Scientist: What is the target, and where does the binder sit?

Colleague: It is a DUF4440 domain-containing protein from Candidatus Koribacter versatilis. The binder, a nanobody, covers a site made of helices, strands and loops. All structures and binding changes here are computed, not measured.

Scientist: Here is the target sequence: MSSVEDEIRRVEERLRIAQLHCDPKVLDQLLDERMLLLSDGQPYFAKARIMEMYAPHAGPHLKSIHWRDSKIINFGTAAIVICRGEYISDQFNISLEFMRFWLHKGGQWKLIAGTISQPTTD

And the starting nanobody, numbered sequentially rather than by an antibody scheme: QVQLQESGGGLVQPGGSLRLSCIASGRASSPNLLGWFRQVPGKERTFVSGINGNDSSTYYVNSVKGRFTISRDRAKNTVYLQMNSLKPEDTAVYYCAAHSLRQYKTYWGQGTQVTVSS

This is the structural model for those sequences.
């Protein structure tokens, strides 16, 4: 029986790979229909936007994605992940700060909410 | 929420120059990539040049390197594309674009026509 932390590491890796390879099936499985993101002080329902941006024919041409300094806070049927995400392409390199909220529901982990910010360099 | 307005297109002879401008307005975070795409009728939009919104690194498609220069005025929220040594194959509608991973969205301007003909 896997620990919650092991299960969360697996879904975090699936999320990373699904974005990198623009895999809509895995994204659909991981993202809750009501997933709510807060960024730049504005909340929005994110699933449709994420699915559109990472559609196979329209996806960004990322060379790599890395989750750095990941911390998992275990609440049993819920977990919070905090990490720094590095996104690398031919046109940009960007570092983002994530907080992701996972909920175990219907026998699987779903990403239900999160925040995204960009660190200030100055 | 972001609105992009292009200007500076026109008709020019081969070897000539044009300077495109793109003014961003509205409430938005800084984009991850701000730049220019172009579209010839019947074909998909293609990347021309961009500026990384974080570190201001610049990028160009090979066909325009050495001829086009992208620059940014942060105080005016404006991106420029200086187009020198223009060729007929540069004829297209040029679109300003802002790409945001924090919002999972690409914002587009309405486009400005550039025509290079003798």
């Amino acid at each position: 029986m896997s620990s919650v932390e092991d299960e969360i590491r697996r879904v975090e890796e699936r999320l990373r790979i699904a974005q990198l390879h623009c895999d809509p099936k895995v994204l659909d499985q991981l993202l809750d229909e009501r997933m709510l993101l807060l960024s730049d002080g504005q909340p929005y329902f994110a699933k449709a936007r994420i699915m559109e941006m990472y559609a196979p024919h329209a996806g960004p041409h990322l060379k790599s994605i890395h989750w750095r300094d990941s911390k998992i806070i275990n609440f049993g049927t819920a977990a919070i992940v905090i990490c720094r995400g590095e996104y690398i392409s031919d046109q940009f390199n960007i570092s983002l700060e994530f907080m992701r909220f996972w909920l175990h529901k219907g026998g699987q982990w779903k990403l239900i909410a999160g925040t995204i910010s960009q660190p200030t360099t100055d | 929420q972001v609105q992009l307005q292009e200007s500076g297109g026109g008709l020019v002879q081969p070897g000539g120059s044009l300077r495109l401008s793109c003014i961003a307005s509205g409430r938005a975070s800084s984009p991850n990539l701000l730049g220019w795409f172009r579209q010839v009728p019947g074909k998909e939009r293609t990347f021309v040049s961009g500026i990384n919104g974080n570190d201001s690194s610049t990028y160009y498609v090979n066909s325009v390197k050495g001829r086009f220069t992208i620059s940014r005025d942060r105080a005016k929220n404006t991106v420029y594309l200086q187009m020198n040594s223009l060729k007929p194959e540069d004829t297209a509608v040029y679109y300003c674009a802002a790409h945001s991973l924090r919002q999972y969205k690409t914002y587009w301007g309405q486009g400005t026509q550039v025509t290079v003909s003798s």

For the first trial, what is the expected effect of K105E, in CDR3?

Colleague: Essentially none, so the starting design remains the baseline. Lysine only grazes the target's R49 and M53. Glutamate forms a salt bridge with R49, but lost contacts at the binder's H99 and Y59 may offset it.

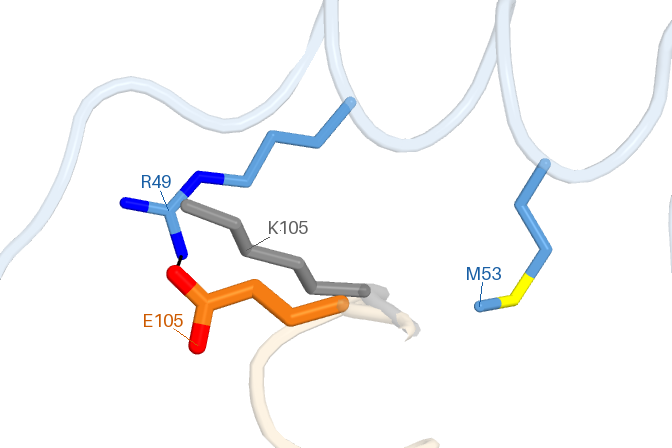
K105E near the target's R49 and M53, with the old side chain gray, the new one orange and target residues blue. Only one of the repeated predictions is pictured each time, with dashes for its possible hydrogen bonds; only those that persist from model to model count as bonds in the text.

Scientist: Does N54S, in CDR2, exceed, retain or fall short of the baseline's binding?

Colleague: It is predicted to retain it. The shorter serine gives up a hydrogen bond to the target's Q118 and just brushes N93 and I94, so that bond seems dispensable.

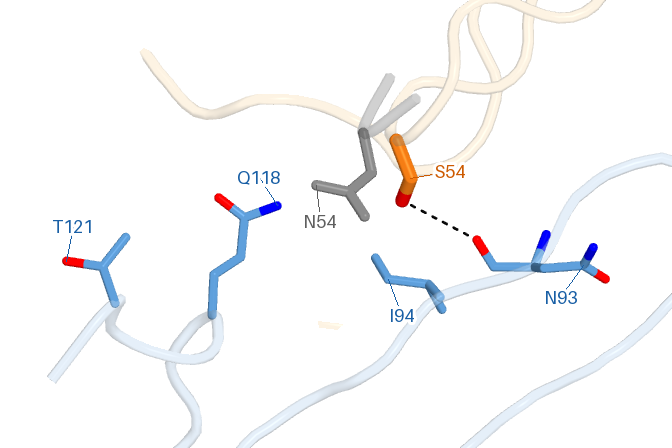
N54S with the target's N93, I94 and Q118.

Scientist: True or false: with L33I, in CDR1, the nanobody binds less well.

Colleague: False; predicted binding is about the same. Leucine rests on the target's Q91, whereas isoleucine meets F92 and I94. Those are suitably hydrophobic partners, but the trade brings no net gain.

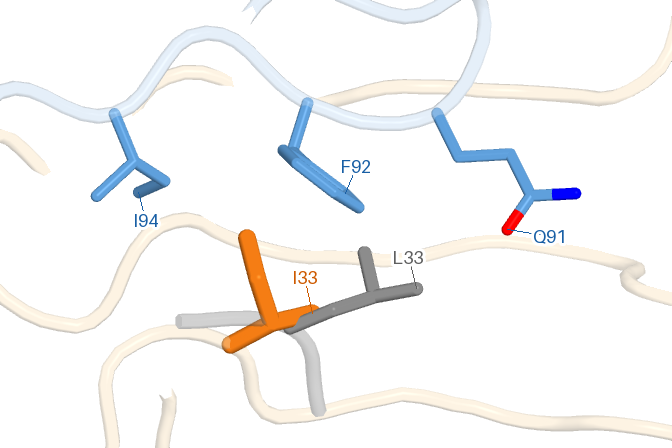
L33I with the target's Q91, F92 and I94.

Scientist: Is Y104F, in CDR3, predicted to strengthen or weaken binding?

Colleague: To weaken it. Both rings lie against the target's L37, R49, I50, M53, Y54 and I116, though the binder's Q103 stops packing against the target's Y44. The hydroxyl appears to matter, but the contacts don't show why.

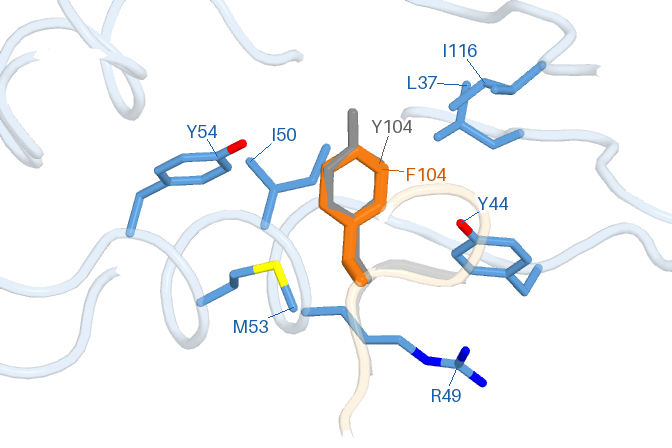
Y104F among the target's L37, R49, I50, M53, Y54 and I116.

Scientist: What would you expect from K105Q?

Colleague: Roughly unchanged binding. Glutamine removes the positive charge and settles against the target's R49. Positive, negative and neutral side chains fare alike here, suggesting that charge at this position matters little by itself.

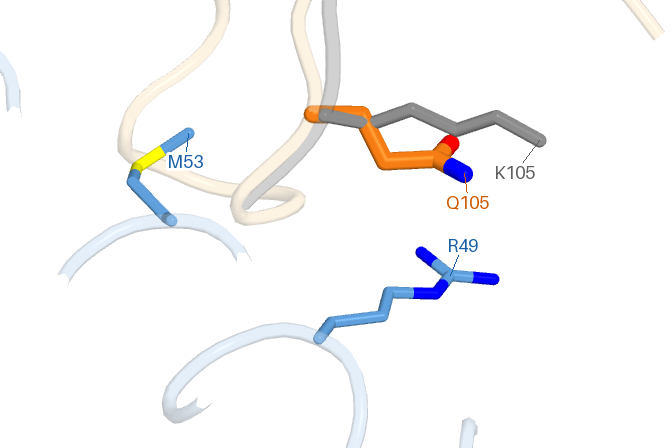
K105Q beside the target's R49 and M53.

Scientist: Does Y104R reduce affinity?

Colleague: Yes, predicted affinity drops sharply, and the nanobody can no longer be placed reliably. Tyrosine fills a largely hydrophobic patch, which probably suits a flexible, charged arginine poorly, especially beside the target's R49.

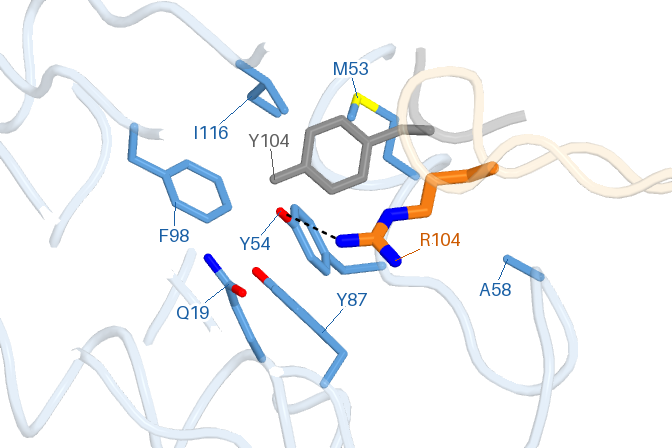
Y104R with the target's M53, Y54, F98 and I116.

Scientist: What is the expected effect of L33S, L101V and R102E together?

Colleague: Much weaker binding is expected, with no trustworthy pose. In the baseline, L33 touches the target's Q91, while in CDR3, L101 contacts its Y87 and F92 and R102 forms a salt bridge with its D40. Glutamate could repel D40, but shortening the leucines may also contribute.

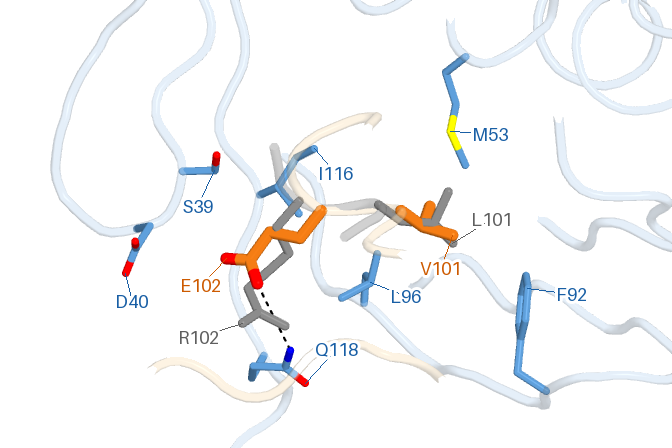
R102E and L101V with the target's D40, F92, L96 and Q118.

Scientist: How does Y59E, in CDR2, compare with the baseline?

Colleague: Its predicted binding falls short. Tyrosine lies against the target's D90 and Q91. Glutamate hydrogen-bonds to the target's H61, S89 and Q91 but brings a negative charge near D90, and the binder's L33 and F47 lose Q91. Repulsion and lost packing may outweigh the new bonds.

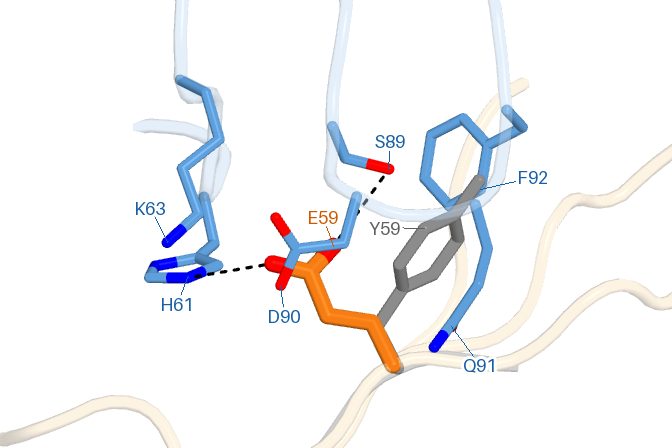
Y59E with the target's H61, S89, D90 and Q91, the old binder laid onto the new pose.

Scientist: True or false: S29F, in CDR1, impairs binding.

Colleague: False; the modelled binding holds steady. Serine hardly reaches the target's D40, and phenylalanine finds no consistent partner, so the extra bulk seems to go unused.

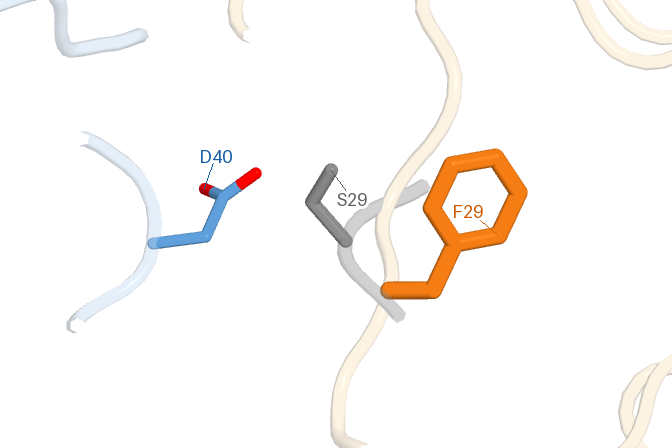
S29F near the target's D40.

Scientist: Is Y104Q predicted to strengthen or weaken binding?

Colleague: To weaken it greatly, leaving the pose uncertain. Glutamine is uncharged, so charge alone is unlikely to explain this position's sensitivity. A polar amide probably cannot replace the ring against the target's L37, I50 and M53.

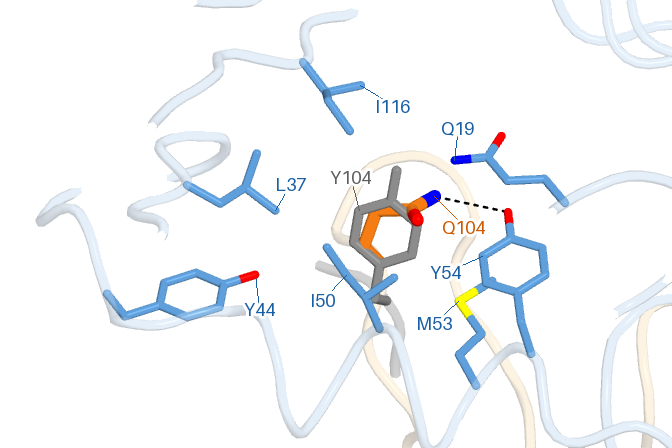
Y104Q with the target's L37, I50, M53, Y54 and I116.

Scientist: What would you expect from S29A?

Colleague: About the same binding. The faint contact with the target's D40 disappears. With both small and large replacements tolerated, this position looks peripheral.

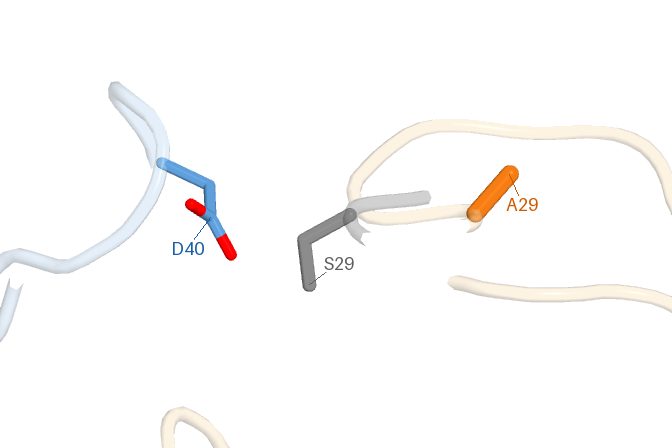
S29A near the target's D40.

Scientist: Does H99Y, in CDR3, reduce affinity?

Colleague: No, computed affinity seems steady. Tyrosine keeps histidine's contacts with the target's M53 and F92 and also reaches P60, but that is not enough to displace the baseline.

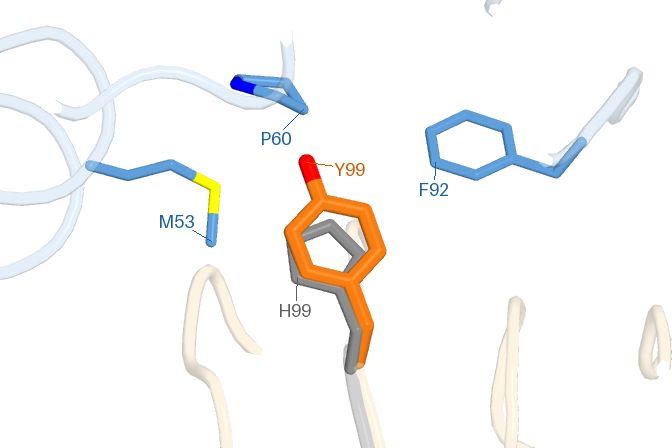
H99Y with the target's M53, P60 and F92.

Scientist: What is the expected effect of H99L?

Colleague: It is expected to enhance binding, and becomes the baseline. Leucine keeps the target's F92 but lets go of M53, while the binder's L101 shifts from F92 to I94. A compact, nonpolar side chain may fit this hydrophobic spot better than either polar ring.

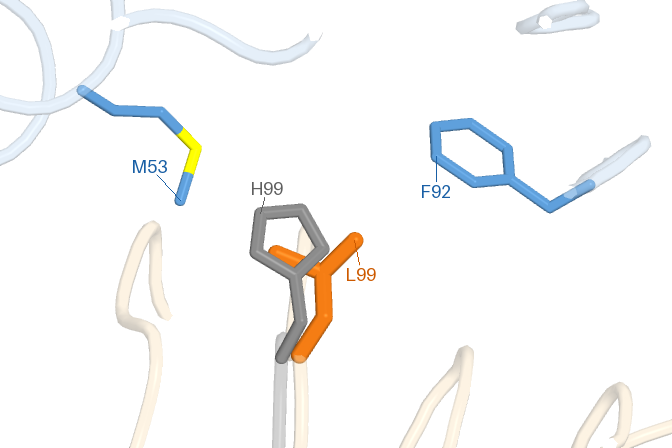
H99L with the target's M53 and F92.

Scientist: How does the combination of L101A, R102K and Y104I compare with that baseline?

Colleague: It falls short in predicted binding. Alanine keeps the target's L96 but loses Y87 and I94. Lysine preserves the D40 salt bridge and backbone hydrogen bonds, yet loses arginine's packing, including against I116 and Q118. Isoleucine no longer reaches the target's Y54. Thinner packing is a plausible cause, though no single mutation can be blamed.

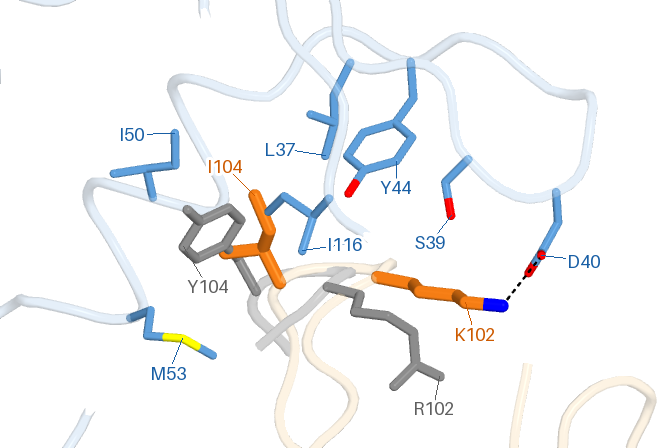
Y104I and R102K with the target's L37, D40, I50, M53 and I116.

Scientist: True or false: with R27L, in CDR1, the nanobody binds less well.

Colleague: False; it is predicted to bind about as well. Arginine hydrogen-bonds to the target's Q42 but sits near the positive R49. Leucine makes no lasting contact, so losing the bond and relieving the repulsion may cancel.

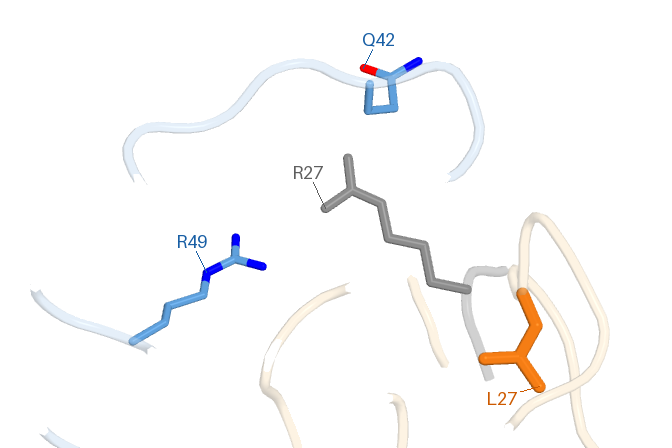
R27L near the target's Q42 and R49.

Scientist: Are L99V, L101G and Y104K together predicted to strengthen or weaken binding?

Colleague: To weaken it severely, with no dependable pose. The leucines normally cover the target's F92, Y87, I94 and L96. Trimming them while putting a charge into tyrosine's hydrophobic patch probably strips away much of CDR3's grip, though the effects cannot be separated.

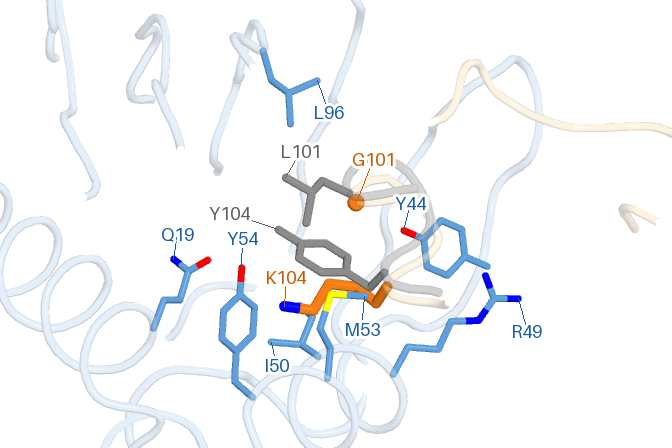
Y104K and L101G with the target's I50, M53, Y54 and L96, the variant laid onto the earlier design's pose.

Scientist: What would you expect from N32D, in CDR1?

Colleague: Stronger binding, probably, and this mutation joins H99L in the baseline. Both side chains touch the target's I94 and hydrogen-bond to Q118, so their contacts don't explain the gain. It may be indirect: the binder's N54 gains contacts with the target's Q118 and P119, and its Q103 gains a backbone hydrogen bond to the target's Y44.

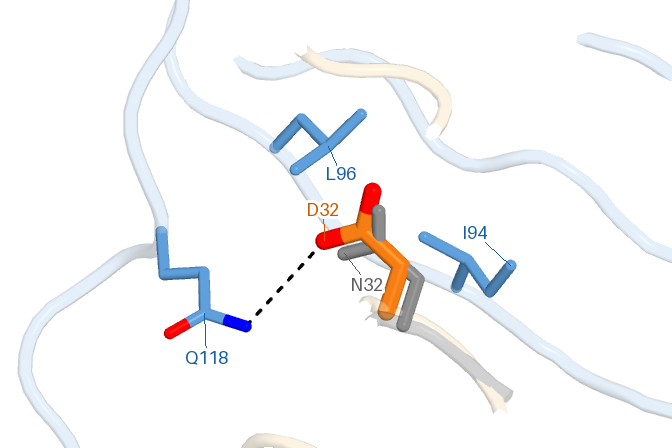
N32D with the target's I94, L96 and Q118.

Scientist: Do L33A, Q103F and K105E together reduce affinity?

Colleague: No, predicted affinity increases, and all are carried forward. Alanine adds the target's I94 to the existing F92 contact. In CDR3, phenylalanine trades most of glutamine's hydrogen bonding for broad packing against the target's S39, D40, Q42 and Y44, keeping a backbone bond to R49. Glutamate again forms a salt bridge with R49. K105E alone made little difference on the starting design, but the credit here belongs to the set.

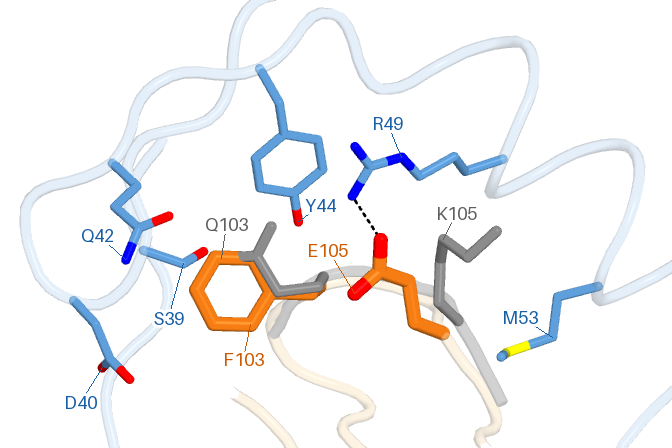
Q103F and K105E with the target's S39, D40, Q42, Y44 and R49.

Scientist: Which design is best overall?

Colleague: That last one, carrying N32D, L33A, H99L, Q103F and K105E. It has a confidently modelled interface and is predicted to bind far better than the start.

Its sequence is: QVQLQESGGGLVQPGGSLRLSCIASGRASSPDALGWFRQVPGKERTFVSGINGNDSSTYYVNSVKGRFTISRDRAKNTVYLQMNSLKPEDTAVYYCAALSLRFYETYWGQGTQVTVSS

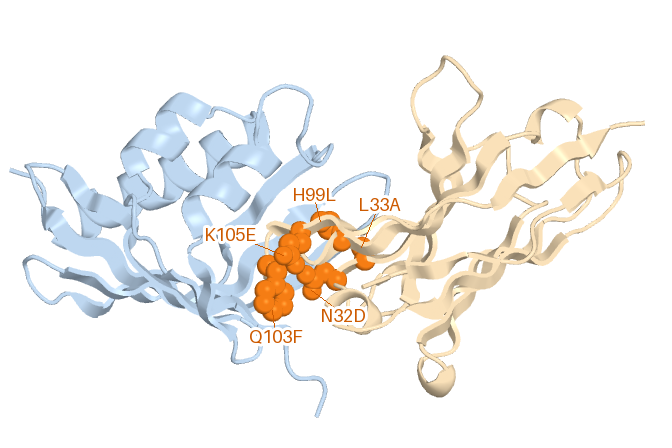
The final complex, with the target pale blue, the binder pale orange and side chains that differ from the start as orange spheres.

Scientist: So what does this target want from a binder?

Colleague: The predictions favor an interface carried by CDR3. They want tyrosine at binder position 104, against the target's L37, I50, M53, Y54 and I116, and leucine at 99, against its F92 and I94. The best design also keeps L101 on that hydrophobic stretch and R102 paired with the target's D40, though neither was changed alone. Aspartate is favored at 32 and tyrosine over glutamate at 59, while A33, F103 and E105 are supported as a group. Binder positions 27, 29 and 54 look tolerant.

The predictions argue against replacing the binder's Y104, especially with a charged or amide side chain, against shrinking several CDR3 side chains at once, and against placing acidic residues beside the target's D90 or, less certainly, D40.